# A Nanobody Interface on a SWIM-Type Domain, Residue by Residue

The target is a SWIM-type domain-containing protein from Gammaproteobacteria, and the binder is a nanobody; each chain is numbered sequentially from its first residue.

Target sequence: MDEREYQQAREQLNQCPCTFEKAVLSSRCGCVHFQRLNIAEREAAACRSPIAQVRCTQLLHYFYKNAQFALKLSHLSQQLAHAKAMKLQCGGLTGLQAVLQSPQSVKPQVENIDGLITQALNTFDNLEQFPYQKIVKFINHYQVRSK

Starting nanobody, the first baseline: QVQLQESGGGLVMTGGSLRLSCAVSGRTLDYSFIAWFRQAPGKEREFVSGMLWDGGRTYSADSVKDRFTISRDKTKNTVYLQMNSLKPEDTAVYYCAAINPLRATSSDLEDAVKYWGQGTQVTVSS

Backbone model:
């Protein structure tokens, strides 16, 4: 299957792509809406909820906007785009979890992205009000290839 | 303040086609996800198909994705559901629904609905 045929098949078979695909396919984060797909022997992540997918997409946009200077996103290459995408997705979700956790109940892994976003919305009211200044520190320091 | 009015329901033979319309009026700028649900007698209401008003991304339940197509006409503020190859199990009341996905506190589609239409009956006979 050539690349054009693959991209067409991907669009047809994955109507609701997971915005945090790198996080869930690498098993660094989990989500109740995650569905693993194989399209021509390549992995893809789908989302079972269009509402969750729209929320995730806007959240990732805010991660990007607030991390632009810290990650030097205006000068990315394709290889650096993968590492930067891992920081944005995994570091962003880890940072969001950290700002919501009490010191006595620290979880090292984001186990349910959708539940996390719902909790954050209940705490901060809307996506615009999330504490991105704190979250960006986790994005910037997220270790993609540590050890 | 958002009002949704469905039309186009009726009786149709198995294998036939029908097009439902949902006219959207009121203050709809924030309610950018428009969906169709259906409820058959004795069953829970279920998601059928939905779309984002801007960008045109569409979503359909697996049971209908090969037969039903959702679309919109921005000039008429109307969302359509084209239903082809209809089966008796498609018999239901079809509801139009409006969601603000960025303000929803639930990712469950039905729980996220803020405004419902009155419903339109679709009956598919053998």
């Amino acid at each position: 299957m050539d690349e054009r045929e693959y991209q067409q098949a991907r669009e047809q078979l994955n109507q609701c792509p997971c915005t945090f695909e790198k996080a869930v396919l690498s098993s660094r984060c989990g989500c109740v809406h995650f569905q693993r797909l194989n399209i021509a022997e390549r992995e893809a992540a789908a989302c079972r909820s269009p509402i969750a997918q729209v929320r995730c997409t806007q959240l990732l946009h805010y991660f990007y906007k607030n991390a632009q200077f810290a990650l030097k996103l205006s000068h990315l290459s394709q290889q650096l785009a993968h590492a930067k995408a891992m920081k944005l997705q995994c570091g962003g979700l880890t940072g969001l979890q950290a700002v919501l956790q009490s010191p006595q109940s620290v979880k090292p892994q984001v186990e349910n992205i959708d539940g996390l976003i719902t909790q954050a919305l209940n705490t901060f009211d809307n996506l615009e009000q999330f504490p991105y200044q704190k979250i960006v520190k986790f994005i910037n320091h997220y270790q993609v290839r540590s050890k | 303040q958002v009002q949704l009015q469905e039309s186009g329901g009726g009786l149709v033979m198995t294998g036939g086609s029908l097009r439902l319309s949902c006219a959207v009026s009121g203050r709809t700028l924030d309610y950018s996800f428009i969906a169709w649900f259906r409820q058959a007698p004795g069953k829970e209401r279920e998601f059928v198909s939905g779309m984002l008003w801007d960008g045109g991304r569409t979503y359909s339940a697996d049971s209908v994705k090969d037969r039903f197509t959702i679309s919109r006409d921005k000039t008429k503020n109307t969302v359509y559901l084209q239903m082809n190859s209809l089966k008796p199990e498609d018999t239901a009341v079809y509801y139009c629904a409006a969601i603000n996905p960025l303000r929803a506190t639930s990712s469950d589609l039905e729980d996220a609905v803020k405004y419902w239409g009155q419903g339109t009956q679709v009956t598919v006979s053998s």

Every structure and every change in binding described here is a computational model's prediction, not a laboratory observation.

## CDR3 over Ile51, Val54 and Arg55

The first candidate carries two CDR3 substitutions, alanine in place of Pro101 and aspartate in place of Arg103. In the baseline, Pro101 rests against the target's Ile51 and Val54, while Arg103 only grazes Asp125 and Asn126. Predicted binding is greatly reduced, and the model gives no dependable placement from which to read new contacts. One plausible reason is that Asp103 brings a negative charge near the target's Asp125, though the smaller Ala101 may matter as much; the pair cannot separate them.

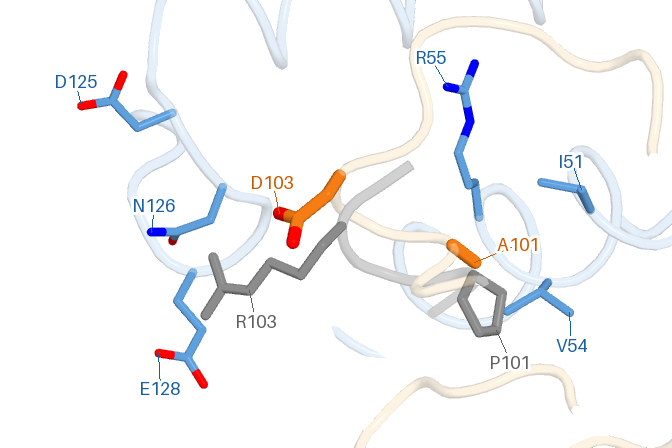
Alanine in place of Pro101 and aspartate in place of Arg103, with old side chains in gray, new ones in orange and target residues, including Ile51, Val54 and Asp125, in blue. Dashes in these pictures mark polar contacts in a single prediction; the discussion ignores those that don't recur across predictions.

The next candidate has a single substitution, threonine in place of Ala104. Ala104 uses its backbone to hydrogen-bond the target's Arg55. The predicted effect is negative. Thr104 keeps that hydrogen bond and adds side-chain contact with Arg55, but the surroundings shift: Phe33 trades Pro50 for Val54, Tyr59 gains contact with Gln53 and Val54, and Ser107 loses Ala52. The likely inference is that the extra bulk at 104 disturbs its neighbors more than it helps.

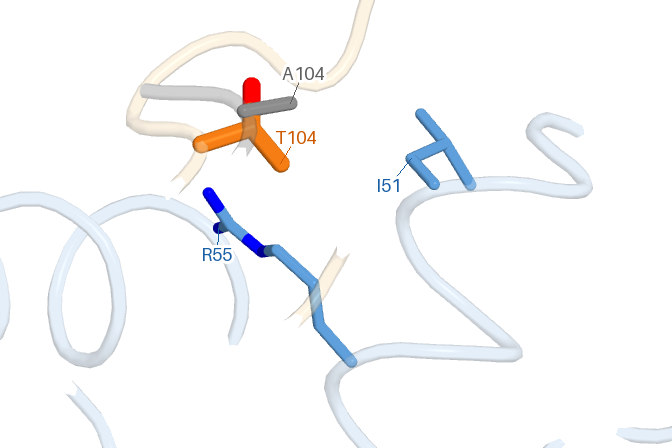
Threonine in place of Ala104, drawn with the target's Ile51 and Arg55.

## CDR2 beside Cys16 and Pro50

Here methionine stands in place of Tyr59 in CDR2, and methionine in place of Pro101 in CDR3. Tyr59 lies against the target's Cys16 and Pro50 and hydrogen-bonds Gln53; Pro101 covers Ile51 and Val54. The candidate underperforms the baseline in silico by a wide margin, without a reliable pose at either position. Methionine lacks tyrosine's ring and hydroxyl, which may account for part of the loss, but the change at 101 came with it.

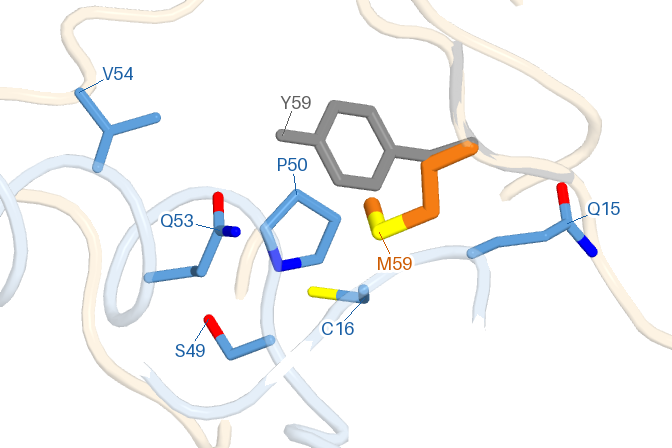
Methionine in place of Tyr59, laid onto the earlier design's pose, near target residues including Cys16, Pro50 and Gln53.

Another candidate places arginine in place of Tyr59 and tyrosine in place of Leu109, a CDR3 residue that sits on the target's Pro50 and Ile51. Predicted affinity is lower. Arg59 now touches Arg48 and Pro50 and hydrogen-bonds the backbone of Arg48, while Tyr109 keeps only Ile51. Leu52 gains Pro50, and Arg57 exchanges Pro17 for Cys16. Ser107 loses both its backbone hydrogen bond to Ser49 and its contact with Ala52. Placing Arg59 beside the target's Arg48 brings two positive charges together, a possible cost, although the effect of Tyr109 is not isolated.

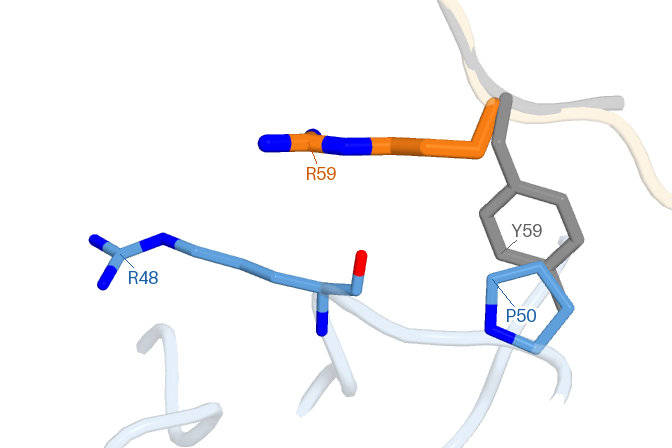
Arginine in place of Tyr59, with the old binder laid onto the new pose, beside the target's Arg48 and Pro50.

The following candidate combines glutamine in place of Arg57 with valine in place of Tyr59. Arg57 hydrogen-bonds the backbone of the target's Gln15 and lies on Pro17; Tyr59 has the contacts already described. Predicted binding is again greatly reduced. Gln57 comes only loosely near the target's Thr57, and Val59 retains Pro50 alone. Phe33 also loses Pro50, and Ser107 loses its hydrogen bond to His33 and its contact with Ala52. Valine's side chain cannot form hydrogen bonds, which probably contributes, but the two substitutions share the result.

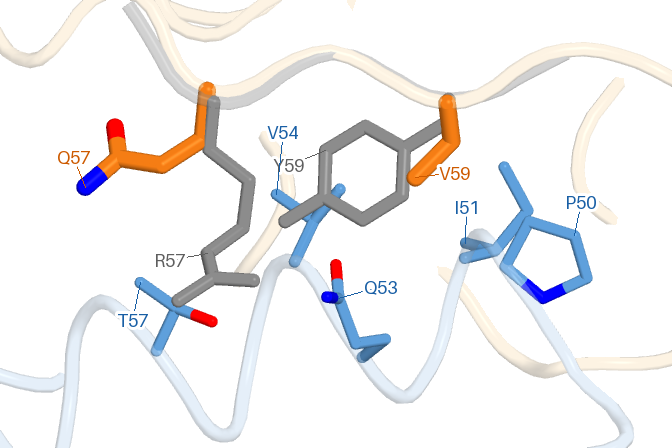
Valine in place of Tyr59 and glutamine in place of Arg57, with the old binder laid onto the new pose, near target residues including Pro50, Gln53 and Thr57.

## Late CDR3, CDR2 and the Asn126 Loop

Glycine in place of Ala112, late in CDR3, is the only substitution in this candidate. Ala112 comes near the target's Ile51 without making much of it. Even so, the predicted effect is strongly negative, and the modelled placement is too uncertain to interpret. So slight a contact does not explain so large a drop; glycine's greater backbone flexibility is one possible cause.

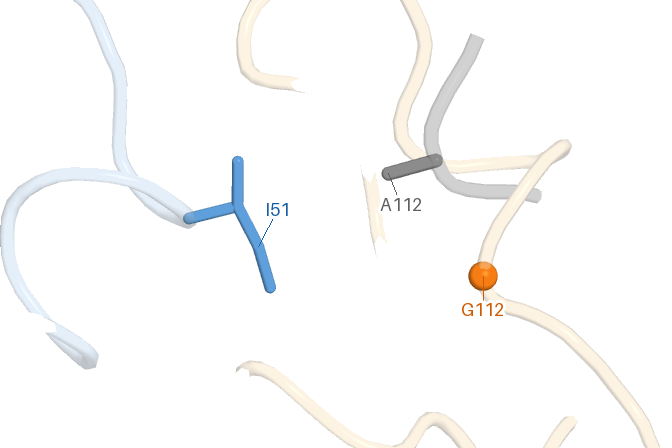
Glycine in place of Ala112, drawn with the target's Ile51.

The next candidate pairs lysine in place of Leu52 in CDR2 with threonine in place of Arg103 in CDR3. Leu52 covers the target's Val54, and Arg103 lies loosely by Asp125 and Asn126. Predicted binding is improved, so both substitutions enter the baseline. Lys52 still contacts Val54, and Thr103 settles against Asn126. Tyr31 now reaches Gln58, Phe33 trades Pro50 for Val54, and the backbones of Leu102 and the target's Leu127 hydrogen-bond. The smaller, uncharged Thr103 may suit Asn126 better, but the pair does not show which substitution brings the gain.

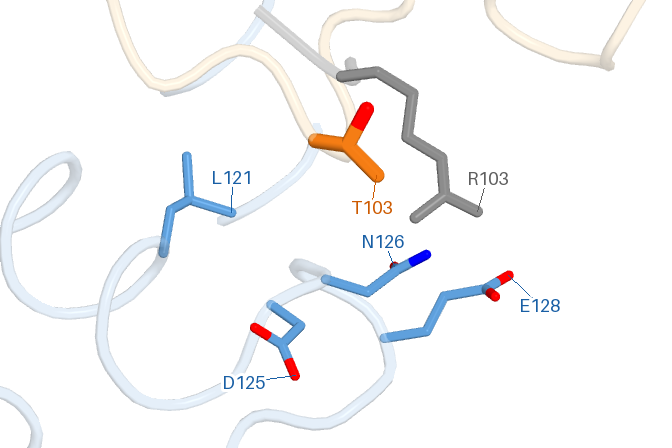
Threonine in place of Arg103, drawn with target residues including Asp125 and Asn126.

Against this new baseline, a candidate tests alanine in place of Gly55 in CDR2 and isoleucine in place of Pro101. Gly55 has no lasting contact with the target; Pro101 now touches only Val54. The candidate performs far worse in silico, and its pose is not dependable. Isoleucine is as nonpolar as proline, so lost greasy character is an unlikely cause. The added methyl group at 55 could restrict the backbone, but the contacts cannot confirm it.

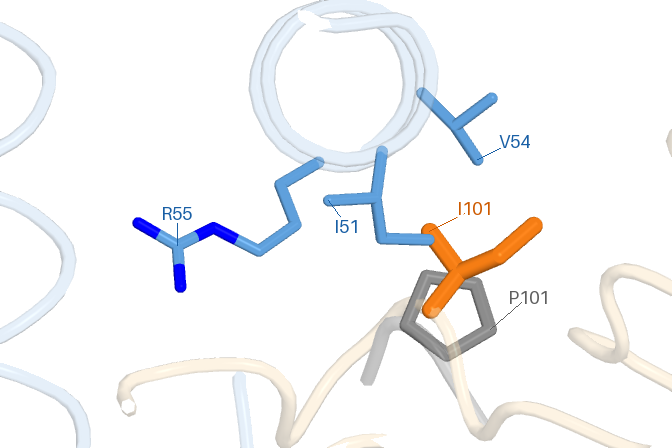
Isoleucine in place of Pro101, laid onto the earlier design's pose, near the target's Ile51, Val54 and Arg55.

## Arg55 and the End of CDR3

Threonine in place of Ala104 returns, now joined by arginine in place of Ser106. Ala104 still holds Arg55 through its backbone, and Ser106 passes close to Ile51 and Arg55 without firm contact. Predicted affinity is lower than the baseline's. Thr104 preserves the backbone hydrogen bond and Arg106 gains nothing firm, while Tyr31 loses Gln58 and Ser107 loses Ala52. A second positive charge near the target's Arg55 may be unhelpful, though Thr104 could equally contribute.

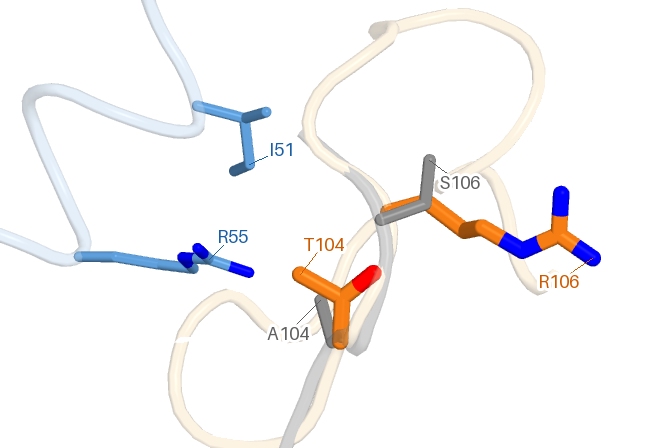
Threonine in place of Ala104 and arginine in place of Ser106, drawn with the target's Ile51 and Arg55.

One substitution defines the next candidate: aspartate in place of Lys114, near the end of CDR3. Lys114 has no steady contact with the target. Predicted binding is nonetheless greatly reduced, and no trustworthy pose emerges. The substitution reverses a charge, but the contacts leave the result unexplained.

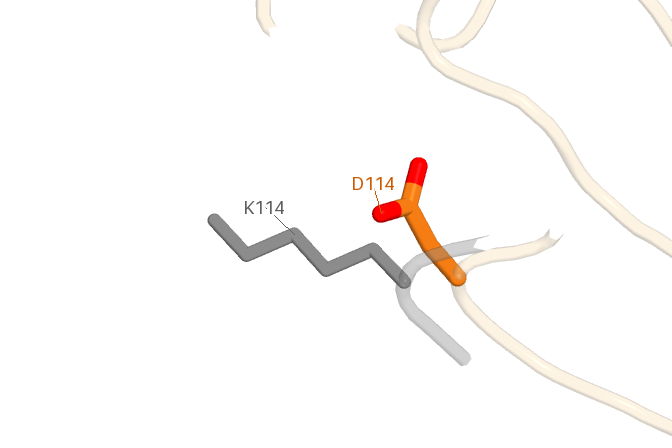
Aspartate in place of Lys114, with no target residue close enough to be drawn.

## CDR1 and CDR3 around Gln58 and Leu127

This candidate has threonine in place of Phe33 in CDR1 and arginine in place of Leu102 in CDR3. Phe33 covers the target's Ile51 and Val54. Leu102 lies against Gln58, Leu127 and Glu128, and shares a backbone hydrogen bond with Leu127. The predicted effect is strongly negative, with no settled arrangement. Both substitutions put polar side chains where nonpolar ones met partly greasy surfaces, a likely cause that cannot be divided between them.

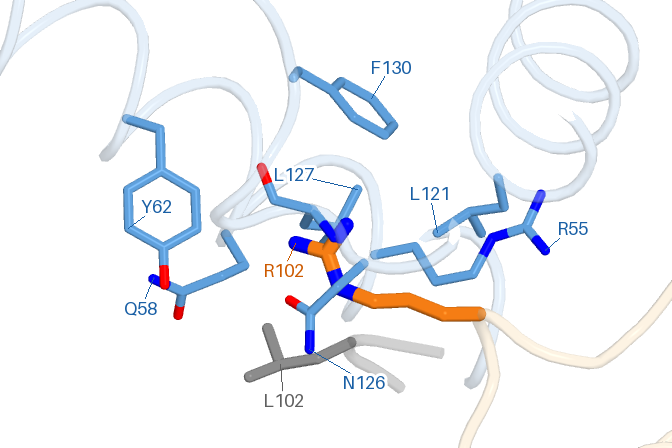
Arginine in place of Leu102, laid onto the earlier design's pose, near target residues including Gln58, Leu127 and Phe130.

Next come serine in place of Tyr31 and glutamate in place of Thr105. Tyr31 contacts the target's Gln58, while Thr105 hovers near Arg55, Thr118, Leu121 and Asn122. In silico, the candidate falls far below the baseline, and its contacts cannot be read with confidence. Glutamate near Arg55 might look attractive on charge alone, yet the pair fares badly; the loss of tyrosine's ring is one possible reason.

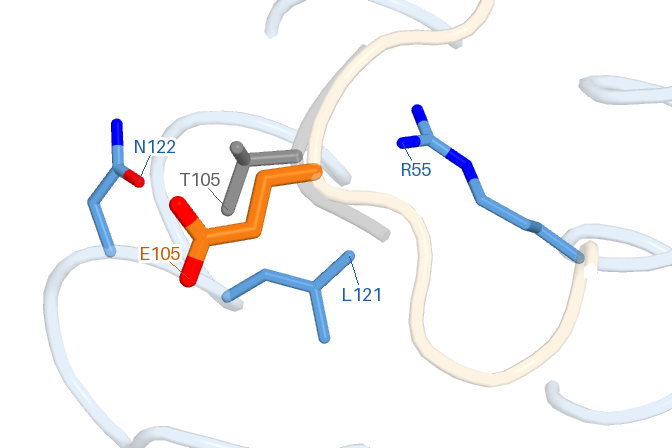
Glutamate in place of Thr105, drawn with the target's Arg55, Leu121 and Asn122.

Glutamate in place of Ala104 is then tried alone, at the position whose backbone hydrogen-bonds the target's Arg55. Predicted affinity is much lower, and the model finds no firm placement. Opposite charges do not rescue this substitution. Glutamate is much larger than alanine, so limited room at 104 is a reasonable inference, consistent with the milder loss seen with threonine alone.

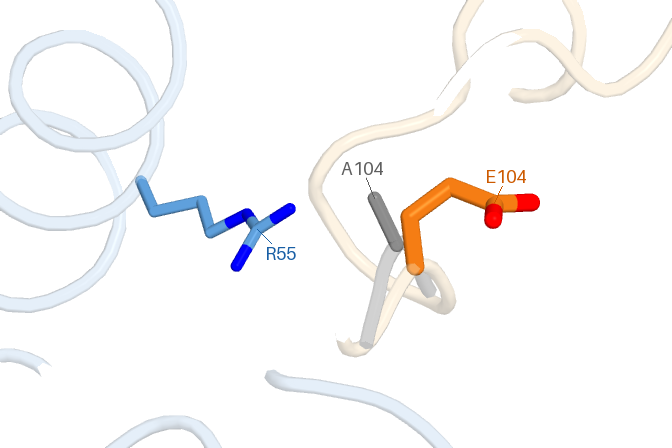
Glutamate in place of Ala104, drawn with the target's Arg55.

A further candidate joins proline in place of Tyr31 with arginine in place of Thr105. The old residues are those just described: Tyr31 on Gln58, and Thr105 close to several residues but firmly on none. Predicted binding is reduced. Arg105 does form a salt bridge with the target's Asp125, hydrogen bonds to Asn122 and the backbone of Asp125, and contact with Leu121. Pro31, however, touches nothing steadily. Phe33 trades Val54 for Pro50, Leu102 loses its backbone hydrogen bond to Leu127, and Thr103 loses Asn126. The new charge pairing apparently does not repay these losses.

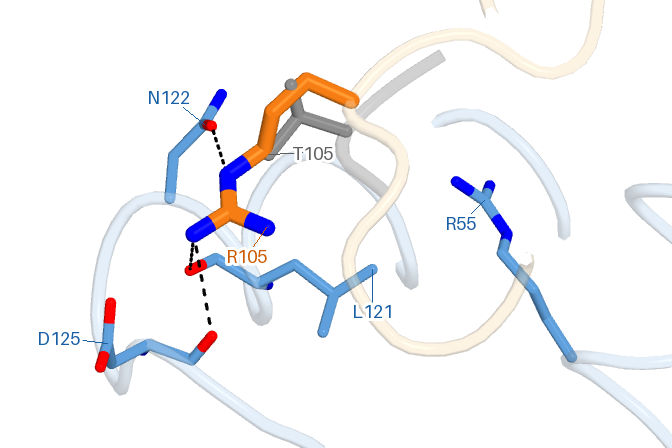
Arginine in place of Thr105, drawn with the target's Arg55, Leu121, Asn122 and Asp125.

## CDR1, Val54 and the End of CDR3

Isoleucine in place of Pro101 reappears, this time with methionine in place of Ile34 in CDR1. Pro101 touches the target's Val54; Ile34 has no steady target contact. The candidate outperforms the baseline in silico and replaces it. Ile101 keeps Val54, and Met34 still makes no steady contact. Tyr59 gains Gln53, Ser107 gains contact with His33, and Leu102 exchanges Gln58 for Asn126. Isoleucine preserves a nonpolar surface at Val54, which probably suits the site, but Met34's share is unknown.

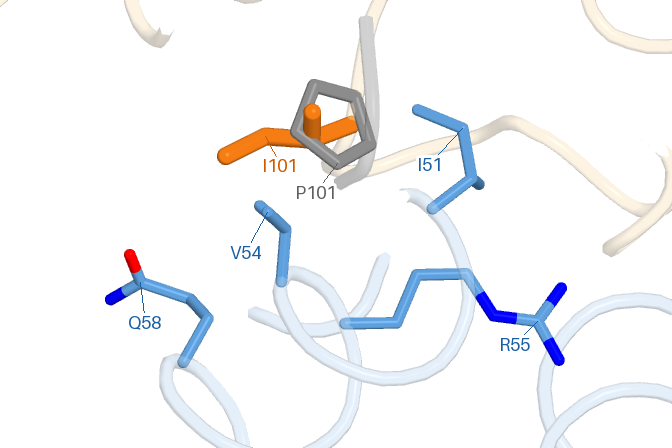
Isoleucine in place of Pro101, drawn with the target's Ile51, Val54, Arg55 and Gln58.

Aspartate in place of Lys114 is tested again, alone, on a baseline that now contains Met34 and Ile101. Lys114 still has no steady contact with the target. This time predicted binding is improved, and Asp114 joins the baseline. It makes no steady contact either, and the only listed change is that Ser107 loses Ala52. The contacts do not explain the gain, but the reversal from the earlier result suggests that the effect depends on the surrounding sequence.

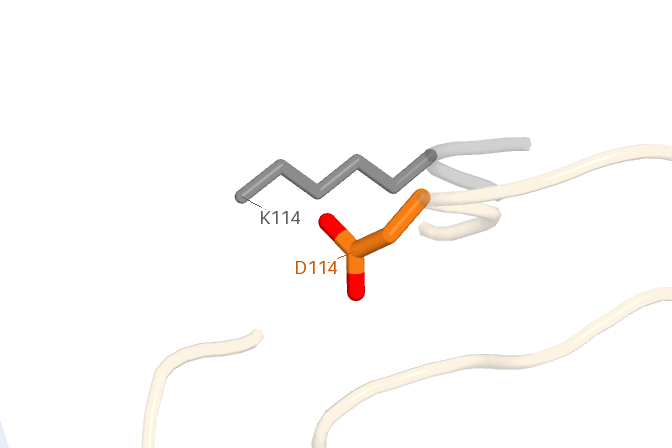
Aspartate in place of Lys114 in the later baseline, with no target residue close enough to be drawn.

This last baseline is the overall best design, with predicted binding far better than the starting nanobody's. It carries Met34, Lys52, Ile101, Thr103 and Asp114.

Best design: QVQLQESGGGLVMTGGSLRLSCAVSGRTLDYSFMAWFRQAPGKEREFVSGMKWDGGRTYSADSVKDRFTISRDKTKNTVYLQMNSLKPEDTAVYYCAAINILTATSSDLEDAVDYWGQGTQVTVSS

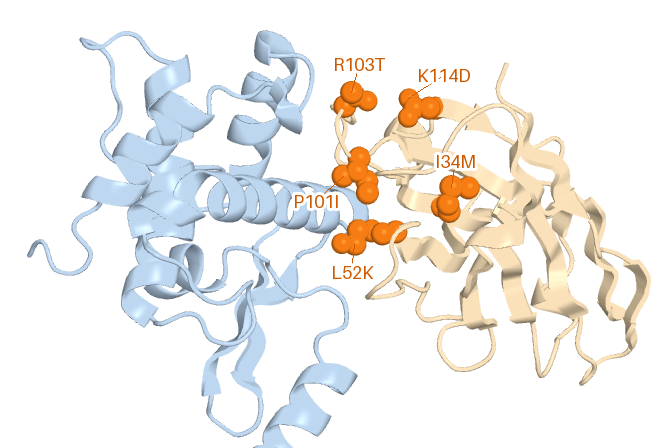
The whole complex, with the target in pale blue, the binder in pale orange and the side chains that differ from the start as orange spheres.

## What This Target Wants from a Binder

The predictions favor a nonpolar surface over the target's Ile51 and Val54, supplied in the best design by Phe33, Ile99, Ile101 and Leu109, with Leu102 covering Gln58, Tyr62, Leu127 and Glu128. Position 101 accepts isoleucine in one pairing but not in another, so its neighbors matter.

Position 59 favors tyrosine, which combines contact with Cys16 and Pro50 with a hydrogen bond to Gln53. Methionine, arginine and valine all fare worse there, though always alongside a second substitution. Tyrosine at 31 and arginine at 57 also look worth keeping, with the same caution.

Position 104 gives clearer advice: keep it small. Threonine and glutamate each lower predicted binding when tested alone. Ala112 also appears best left in place, since glycine alone is costly. Ser107, never substituted, hydrogen-bonds His33 and Asp114 in the best design and is a sensible residue to preserve.

Near Asp125 and Asn126, threonine at 103 belongs to an improved pair, while aspartate belongs to a poor one. Lysine at 52 is compatible with Val54, though its own contribution is unproven. It is wise to avoid trading established contacts for a single new salt bridge, as the arginine at 105 suggests. Finally, a substitution without target contacts, such as aspartate at 114, deserves retesting when the background changes.